Mutating a minibinder against a HicB-like antitoxin

The target is a bacterial protein containing a HicB-like antitoxin domain.

Target sequence: MHYPIIIEWGDERTATGIQIPDIPGAVTAGDTFEEAYDAAIEIAQILLQQMETHGLDIPVPTSVSEHRGNPEFSGKGWGMLTI

Starting binder: SGFKAFSLQKNEDGSINAQLILKAKNEKDLPKVIKKGIKSILKFLKRRYGLSDEDVEKLKKDIEKEVKKAELVYNEEIGAYIISFKIKEKDLKR

The predicted pose of the binder on its target:
Amino acid sequence: MHYPIIIEWGDERTATGIQIPDIPGAVTAGDTFEEAYDAAIEIAQILLQQMETHGLDIPVPTSVSEHRGNPEFSGKGWGMLTI
Amino acid sequence: SGFKAFSLQKNEDGSINAQLILKAKNEKDLPKVIKKGIKSILKFLKRRYGLSDEDVEKLKKDIEKEVKKAELVYNEEIGAYIISFKIKEKDLKR
């Protein structure tokens, strides 16, 4: 499954943030992009497992184009995460 | 490291439900791993909310208090300890 991700680039003093808009609560970070991406995979798997345990449907991935018009995400970086 | 990730979910009232995901071989190492997780959340929130160093220090104390009260739950399917707590909106607006 391929989820779009939102990237907030960090620097030497701030963390790089990653959000998976289709998965509620999937907001995490790391000191590098690679660490943030690994954290995003980990938290996505946990959140999807918690949803399954509570009888919730697994979120269907959307596209980047469906989110680019959302003013909350204006000026952010975009990518994809496969799980 | 033993700290793997955090999750943050913003509620309609402006509060945030937070989770720390902790993989430690020894339960004795959890205090250090928790501290690393709190530091990671604070670095992210500092950027996201434009917090001053003073505001970050106040938020750290509030988070440490909430984490200390929180239940430590071991999730066997993922092999990790999970700490769930809430950050109040007022603590983000300083």
């Amino acid at each position: 499954m391929h989820y779009p991700i939102i990237i907030e680039w960090g620097d030497e003093r701030t963390a790089t943030g990653i959000q998976i808009p289709d998965i509620p609560g999937a907001v995490t970070a790391g000191d590098t992009f690679e660490e943030a991406y690994d954290a995003a995979i980990e938290i996505a798997q946990i959140l999807l497992q918690q949803m399954e345990t509570h009888g919730l449907d697994i979120p269907v991935p959307t596209s980047v184009s469906e989110h680019r018009g959302n003013p909350e995400f204006s000026g952010k970086g975009w990518g994809m995460l496969t799980i | 490291s033993g700290f793997k990730a955090f999750s943050l979910q913003k509620n309609e009232d402006g509060s945030i439900n937070a989770q720390l995901i902790l993989k430690a071989k020894n339960e004795k190492d959890l205090p250090k791993v928790i501290k690393k997780g709190i530091k990671s959340i604070l670095k992210f929130l500092k950027r996201r909310y434009g917090l001053s160093d003073e505001d970050v220090e106040k938020l750290k104390k509030d988070i440490e208090k909430e984490v200390k009260k929180a239940e430590l739950v071991y999730n066997e399917e993922i092999g990790a300890y999970i700490i769930s707590f809430k950050i109040k909106e007022k603590d983000l607006k300083r």

All structures and binding effects here are model predictions, so experiments might show something different.

What does L8W+R48K do to the binder, changing both its first strand and its first helix?

Result: The modelled interface deteriorates. Binder W8 still lies against target V27 but loses leucine's backbone hydrogen bond to it. K48 gives up arginine's salt bridge with target E8, and binder R47 lets go of the backbone of target W9. Either mutation could be responsible, and the starting design remains the parent, the best so far and the base for the next trial.

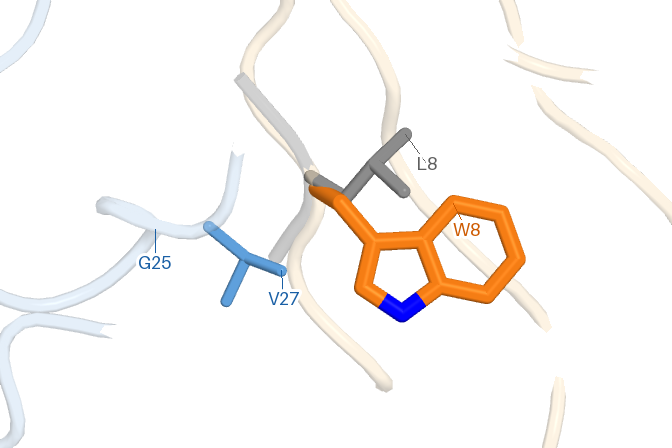
L8W beside target G25 and V27, with the old side chain gray, the new one orange and target residues blue. Here and below, any dashes link polar atoms that lie close in one sampled model; the text follows the consensus of the predictions, so the two can differ.

What about Q9L, in the binder's first strand?

Result: The modelled interface improves, and Q9L joins the parent. Leucine rests on target P24 and G25, just as glutamine does. A nonpolar side chain plausibly suits this proline and glycine surface better than an amide.

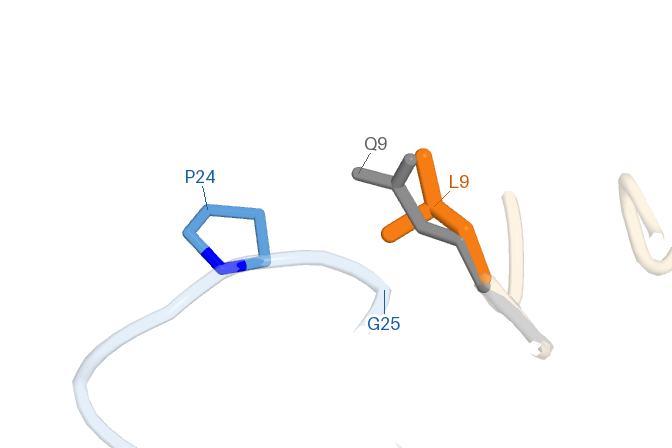
Q9L beside target P24 and G25.

How does leucine's isomer fare there, in L9I?

Result: The modelled interface deteriorates sharply. Leucine's fit against target P24 and G25 gives way to a complex that cannot be reliably placed. Branching next to the backbone may be the problem, but there are no dependable contacts to check.

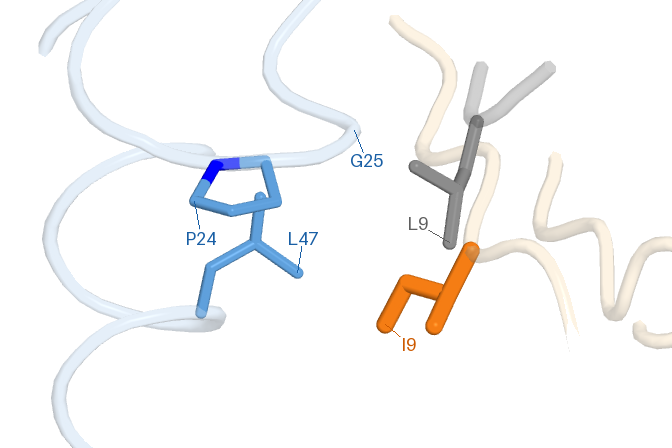
L9I with target P24, G25 and L47.

What happens one position back, with L8F?

Result: This mutation makes the modelled interface deteriorate. Binder F8 keeps the backbone bonds to target G25 and V27 and still touches V27. Binder F6 loses V27, however, while F3 gains target A39 and E42, suggesting that the larger ring shifts how the strand sits.

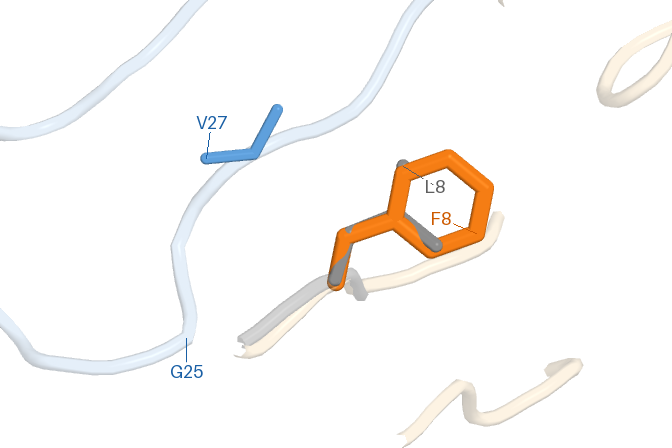
L8F next to target G25 and V27.

What if K43G removes a side chain from the binder's first helix?

Result: The modelled interface deteriorates. Lysine's salt bridge with target D31 and its contact with A15 vanish. Binder F44 also leaves target G17 and A29, and binder L8 loses its backbone bond to V27. Glycine may both remove an anchor and loosen the helix.

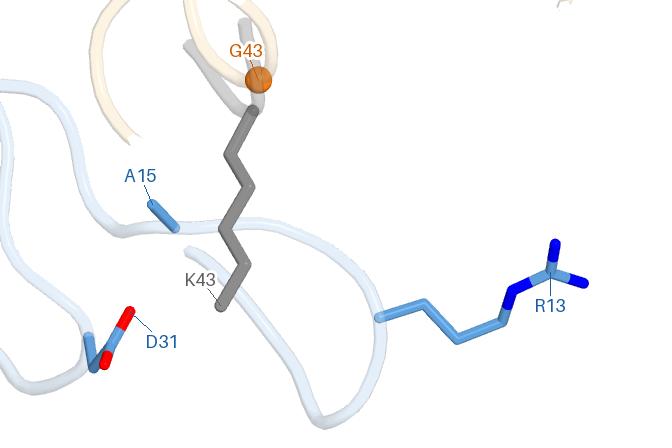
K43G near target R13, A15 and D31.

And R47K, a turn further along that helix?

Result: Here the modelled interface improves, so the parent takes on R47K. Like arginine, lysine lies against target T14 and hydrogen-bonds to the W9 backbone, but it also bonds to the A15 backbone. Its compact charged tip may fit this loop better, outweighing a lost contact between binder F6 and target V27.

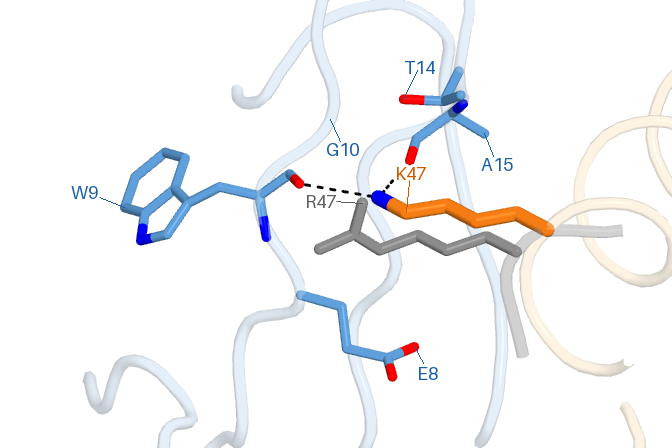
R47K among target W9, T14 and A15.

What comes of A5V, in the first strand?

Result: A large deterioration of the modelled interface follows. Valine touches target A39 and I43 as alanine does, but binder I21 loses I43, and hydrogen bonds from binder K47 to target A15 and binder N75 to target Q49 disappear. The extra bulk may wedge the binder away from the target helix.

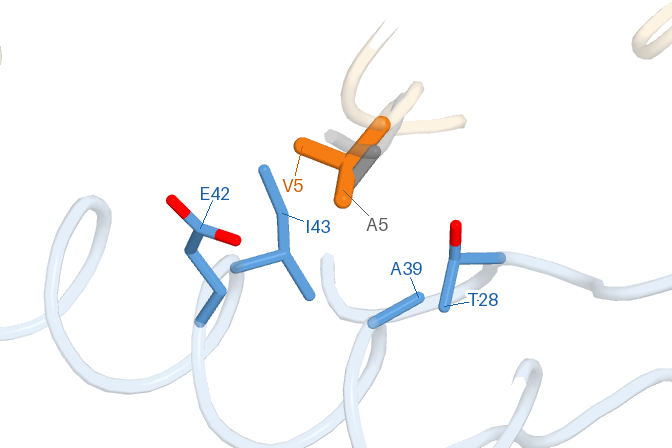
A5V facing target A39, E42 and I43.

How does an aromatic ring fare on the helix, in K47W?

Result: The modelled interface deteriorates. Tryptophan leans on target E8 and T14 but makes neither of lysine's bonds to the W9 and A15 backbone, and binder I21 loses target I43. Added surface apparently cannot replace those polar contacts.

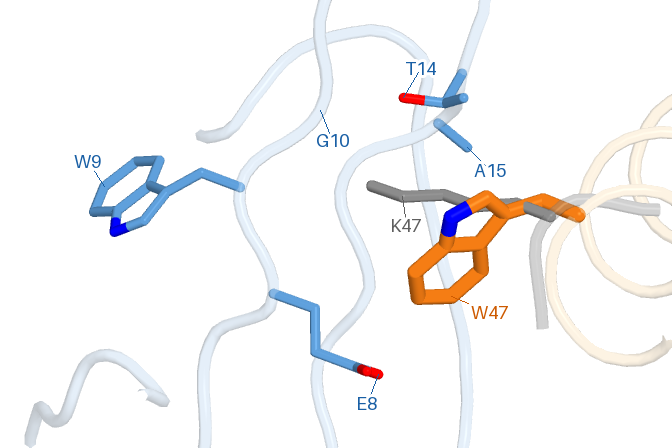
K47W with target E8, W9, T14 and A15.

What about changing neighbors together, with K47H+R48N?

Result: The pair makes the modelled interface deteriorate greatly. Binder H47 stays on target T14 but trades the loop backbone bonds for a hydrogen bond to E8, while binder N48 only grazes E8, losing the salt bridge. Reduced positive charge is a likely cause, though neither mutation is tested alone.

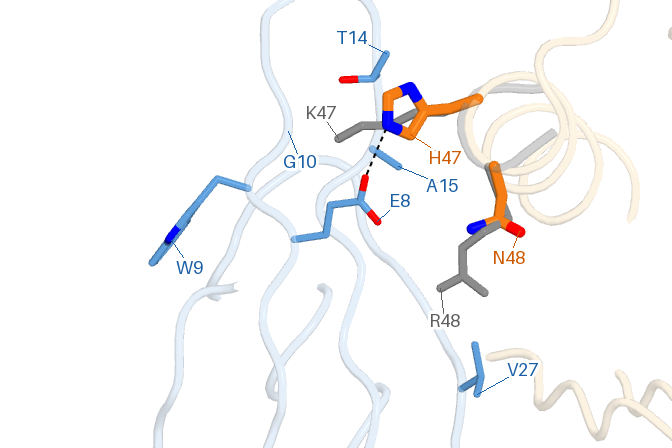
K47H+R48N near target E8, W9, T14 and A15.

What does A5V+K47S do, spanning strand and helix?

Result: The modelled interface deteriorates steeply. Binder S47 merely brushes the target loop that lysine bonds to. Binder V5 and K4 gain contact with target E42, K4 through a salt bridge, but binder Q19, I21 and N75 lose their respective contacts with target Q50, I43 and Q49. A5V is very damaging alone, so serine's share is unclear.

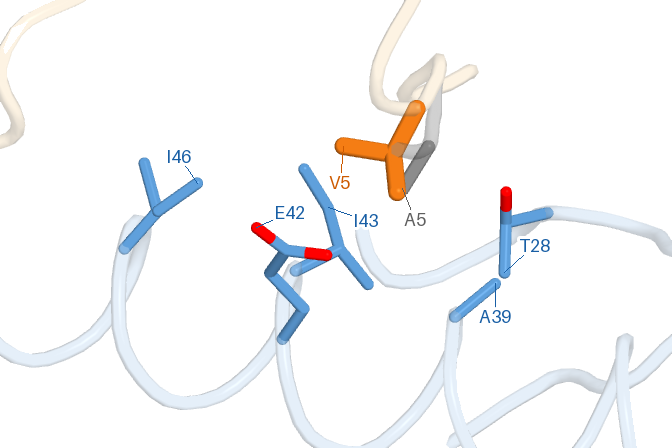
A5V, from this pair, beside target A39, E42 and I43.

What happens with I78F+A80V, in a binder loop and the fourth strand?

Result: The modelled interface improves, and both mutations enter the parent. Where isoleucine meets only target I46, phenylalanine spreads across Q45, I46 and Q49. Binder V80 lightly touches target E42 and I46, where alanine has no lasting contact. Broader coverage of the helix probably helps, but the trial does not separate the mutations.

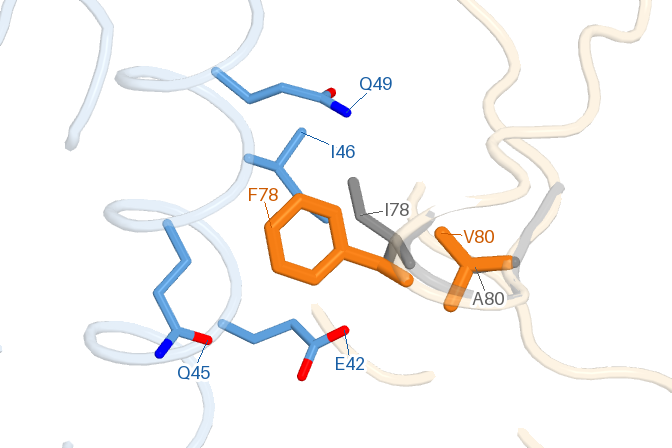
I78F+A80V along target E42, Q45, I46 and Q49.

How does a ring fare in the first strand, with A5Y?

Result: The modelled interface deteriorates severely. Tyrosine adds target I43 to alanine's contacts with A39 and E42, yet binder F44 and E77 no longer rest on target G17 and Q49, respectively. As with valine, crowding here may disturb distant contacts.

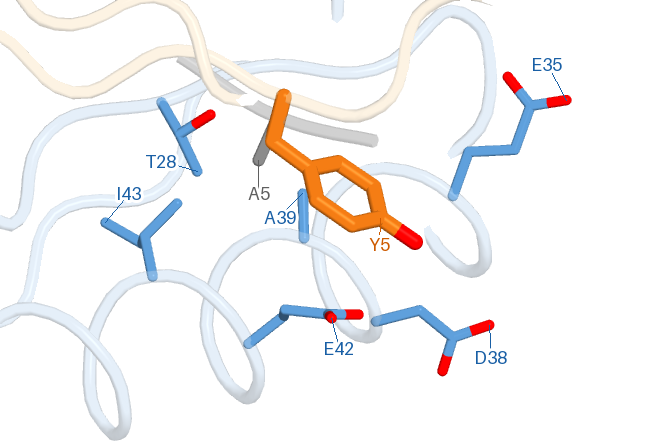
A5Y with target A39, E42 and I43.

What if Q19E puts a charge on the binder's second strand?

Result: With this swap the modelled interface deteriorates. Glutamine hydrogen-bonds to target Q50, whereas glutamate only skims L47 and Q50. The amide can donate a hydrogen bond and the carboxylate cannot, which may explain the loss.

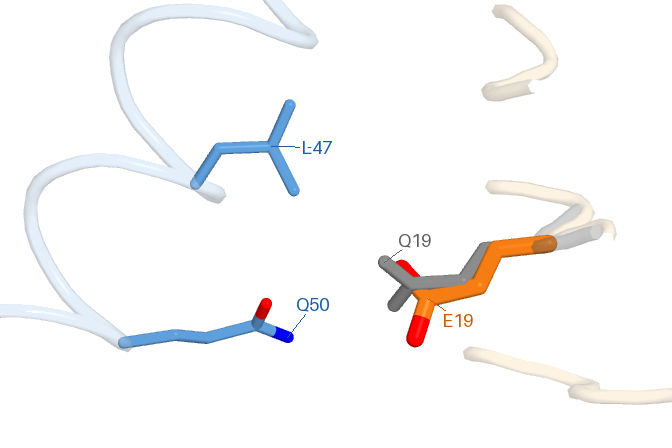
Q19E near target L47 and Q50.

What follows from I21T+K43Q, in the second strand and first helix?

Result: The modelled interface deteriorates drastically, with no reliable placement of the binder. In the parent, I21 lies on target I46, and K43 touches target T14 and A15 while pairing with D31. Giving up nonpolar surface and a charge together could be the cause, but the new contacts are unknown.

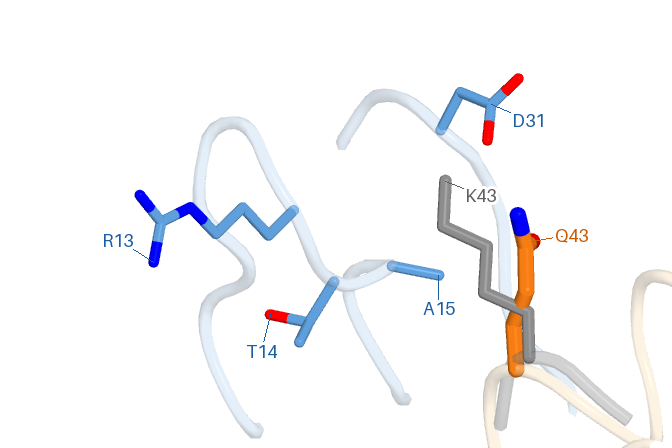
K43Q beside target T14, A15 and D31.

What about L8V+F78I, which shrinks side chains in the first strand and the loop?

Result: There is a large deterioration in the modelled interface. Binder V8 keeps leucine's contacts with target G25 and V27, while I78 holds target Q45 and I46 but loses Q49. Binder S7 loses its hydrogen bond to target G25, and binder F44 and E77 stop resting on G17 and Q49, respectively. Both sites may be underfilled.

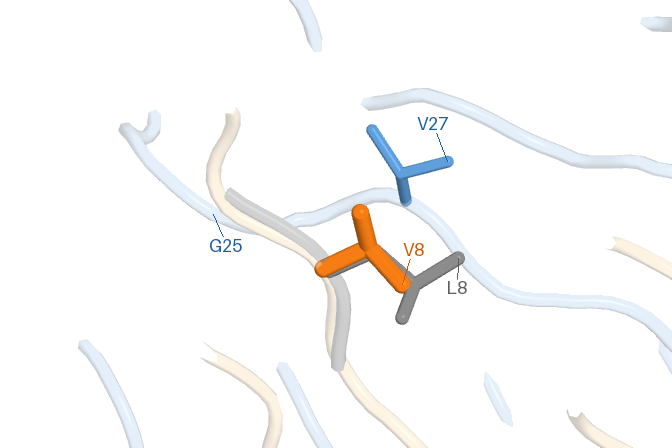
L8V against target G25 and V27.

What does adding a hydroxyl do, with F6Y in the first strand?

Result: The modelled interface deteriorates sharply. Tyrosine keeps phenylalanine's contacts with target T28 and A29, adding V27 and a hydrogen bond to the A29 backbone, while binder K47 loses its bond to target A15. These contacts do not explain so large a decline, although burying a hydroxyl may be costly.

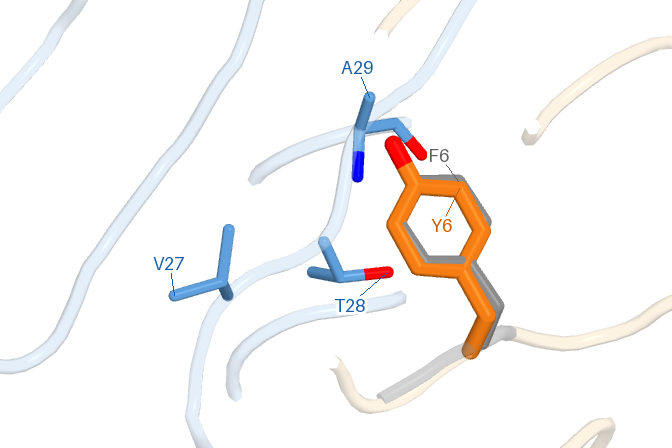
F6Y over target V27, T28 and A29.

And trimming the strand's leucine, with L8A?

Result: The modelled interface deteriorates. The backbone bonds to target G25 and V27 survive, but side-chain contact with V27 goes. Binder S7 also loses its bond to G25, and binder F44 leaves target G17, suggesting that leucine supports the surrounding contacts.

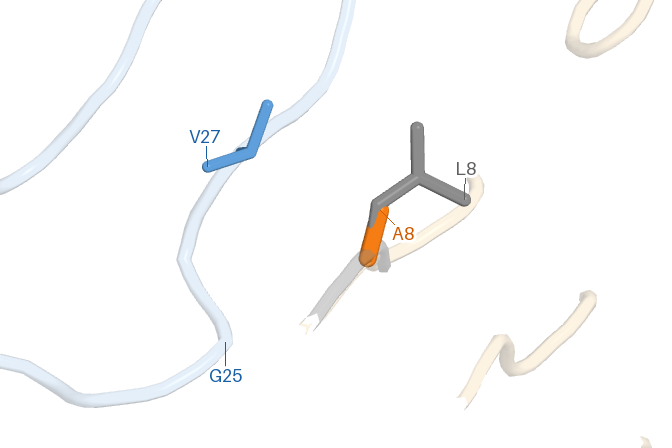
L8A with target G25 and V27.

What does F6W+N75R do, in the binder's first and third strands?

Result: The modelled interface deteriorates greatly. Binder W6 keeps target T28 and A29 and gains V27, which binder L8 loses. R75 forfeits asparagine's hydrogen bond to target Q49, and binder S7 and K47 lose theirs to target G25 and A15, respectively. The larger ring may displace L8, though either mutation could contribute.

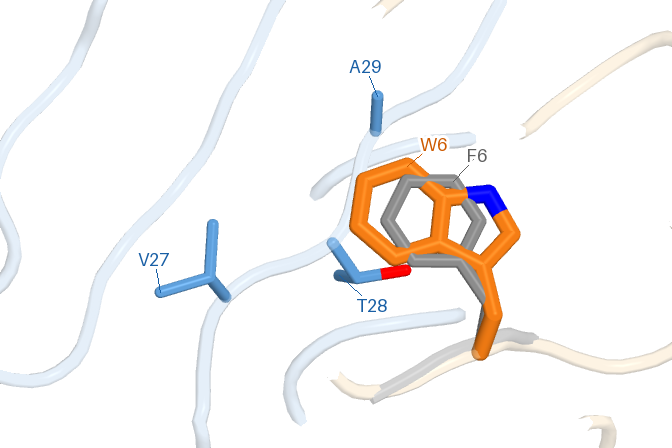
F6W beside target V27, T28 and A29.

The best design overall carries Q9L+R47K+I78F+A80V. Its interface is confidently predicted and improves greatly on that of the starting binder.

Final binder: SGFKAFSLLKNEDGSINAQLILKAKNEKDLPKVIKKGIKSILKFLKKRYGLSDEDVEKLKKDIEKEVKKAELVYNEEFGVYIISFKIKEKDLKR

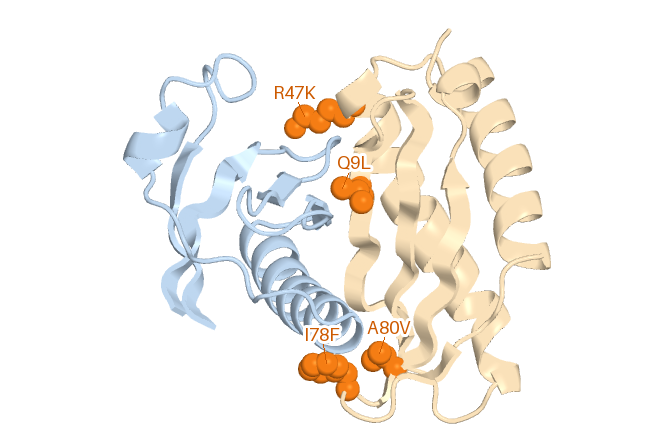
The final complex, with the target pale blue, the binder pale orange and side chains that differ from the start as orange spheres.

What does this target want from a binder? The predictions favor a first strand that hydrogen-bonds along target G25, V27 and T28. On it, they favor a small A5 facing the target helix, phenylalanine at 6 over target T28 and A29, and leucines at 8 and 9 against target V27 and the P24 and G25 surface.

On the binder helix, the favored pattern is K43 paired with target D31, K47 bonded to the backbone of target W9 and A15, and R48 paired with target E8. Binder F44, never varied, covers target G17, V27 and A29. Along the target helix, the best model places the binder's nonpolar I21 and F78 on I46, with V80 nearby, while binder Q19 bonds to target Q50 and binder N75 and E77 to Q49.

The predictions argue against bulk at binder position 5, tyrosine at 6, resizing L8, isoleucine at 9, an acid at 19 and removal of those positive charges on the helix. A mutation that gains contacts locally can still leave the modelled interface worse as a whole.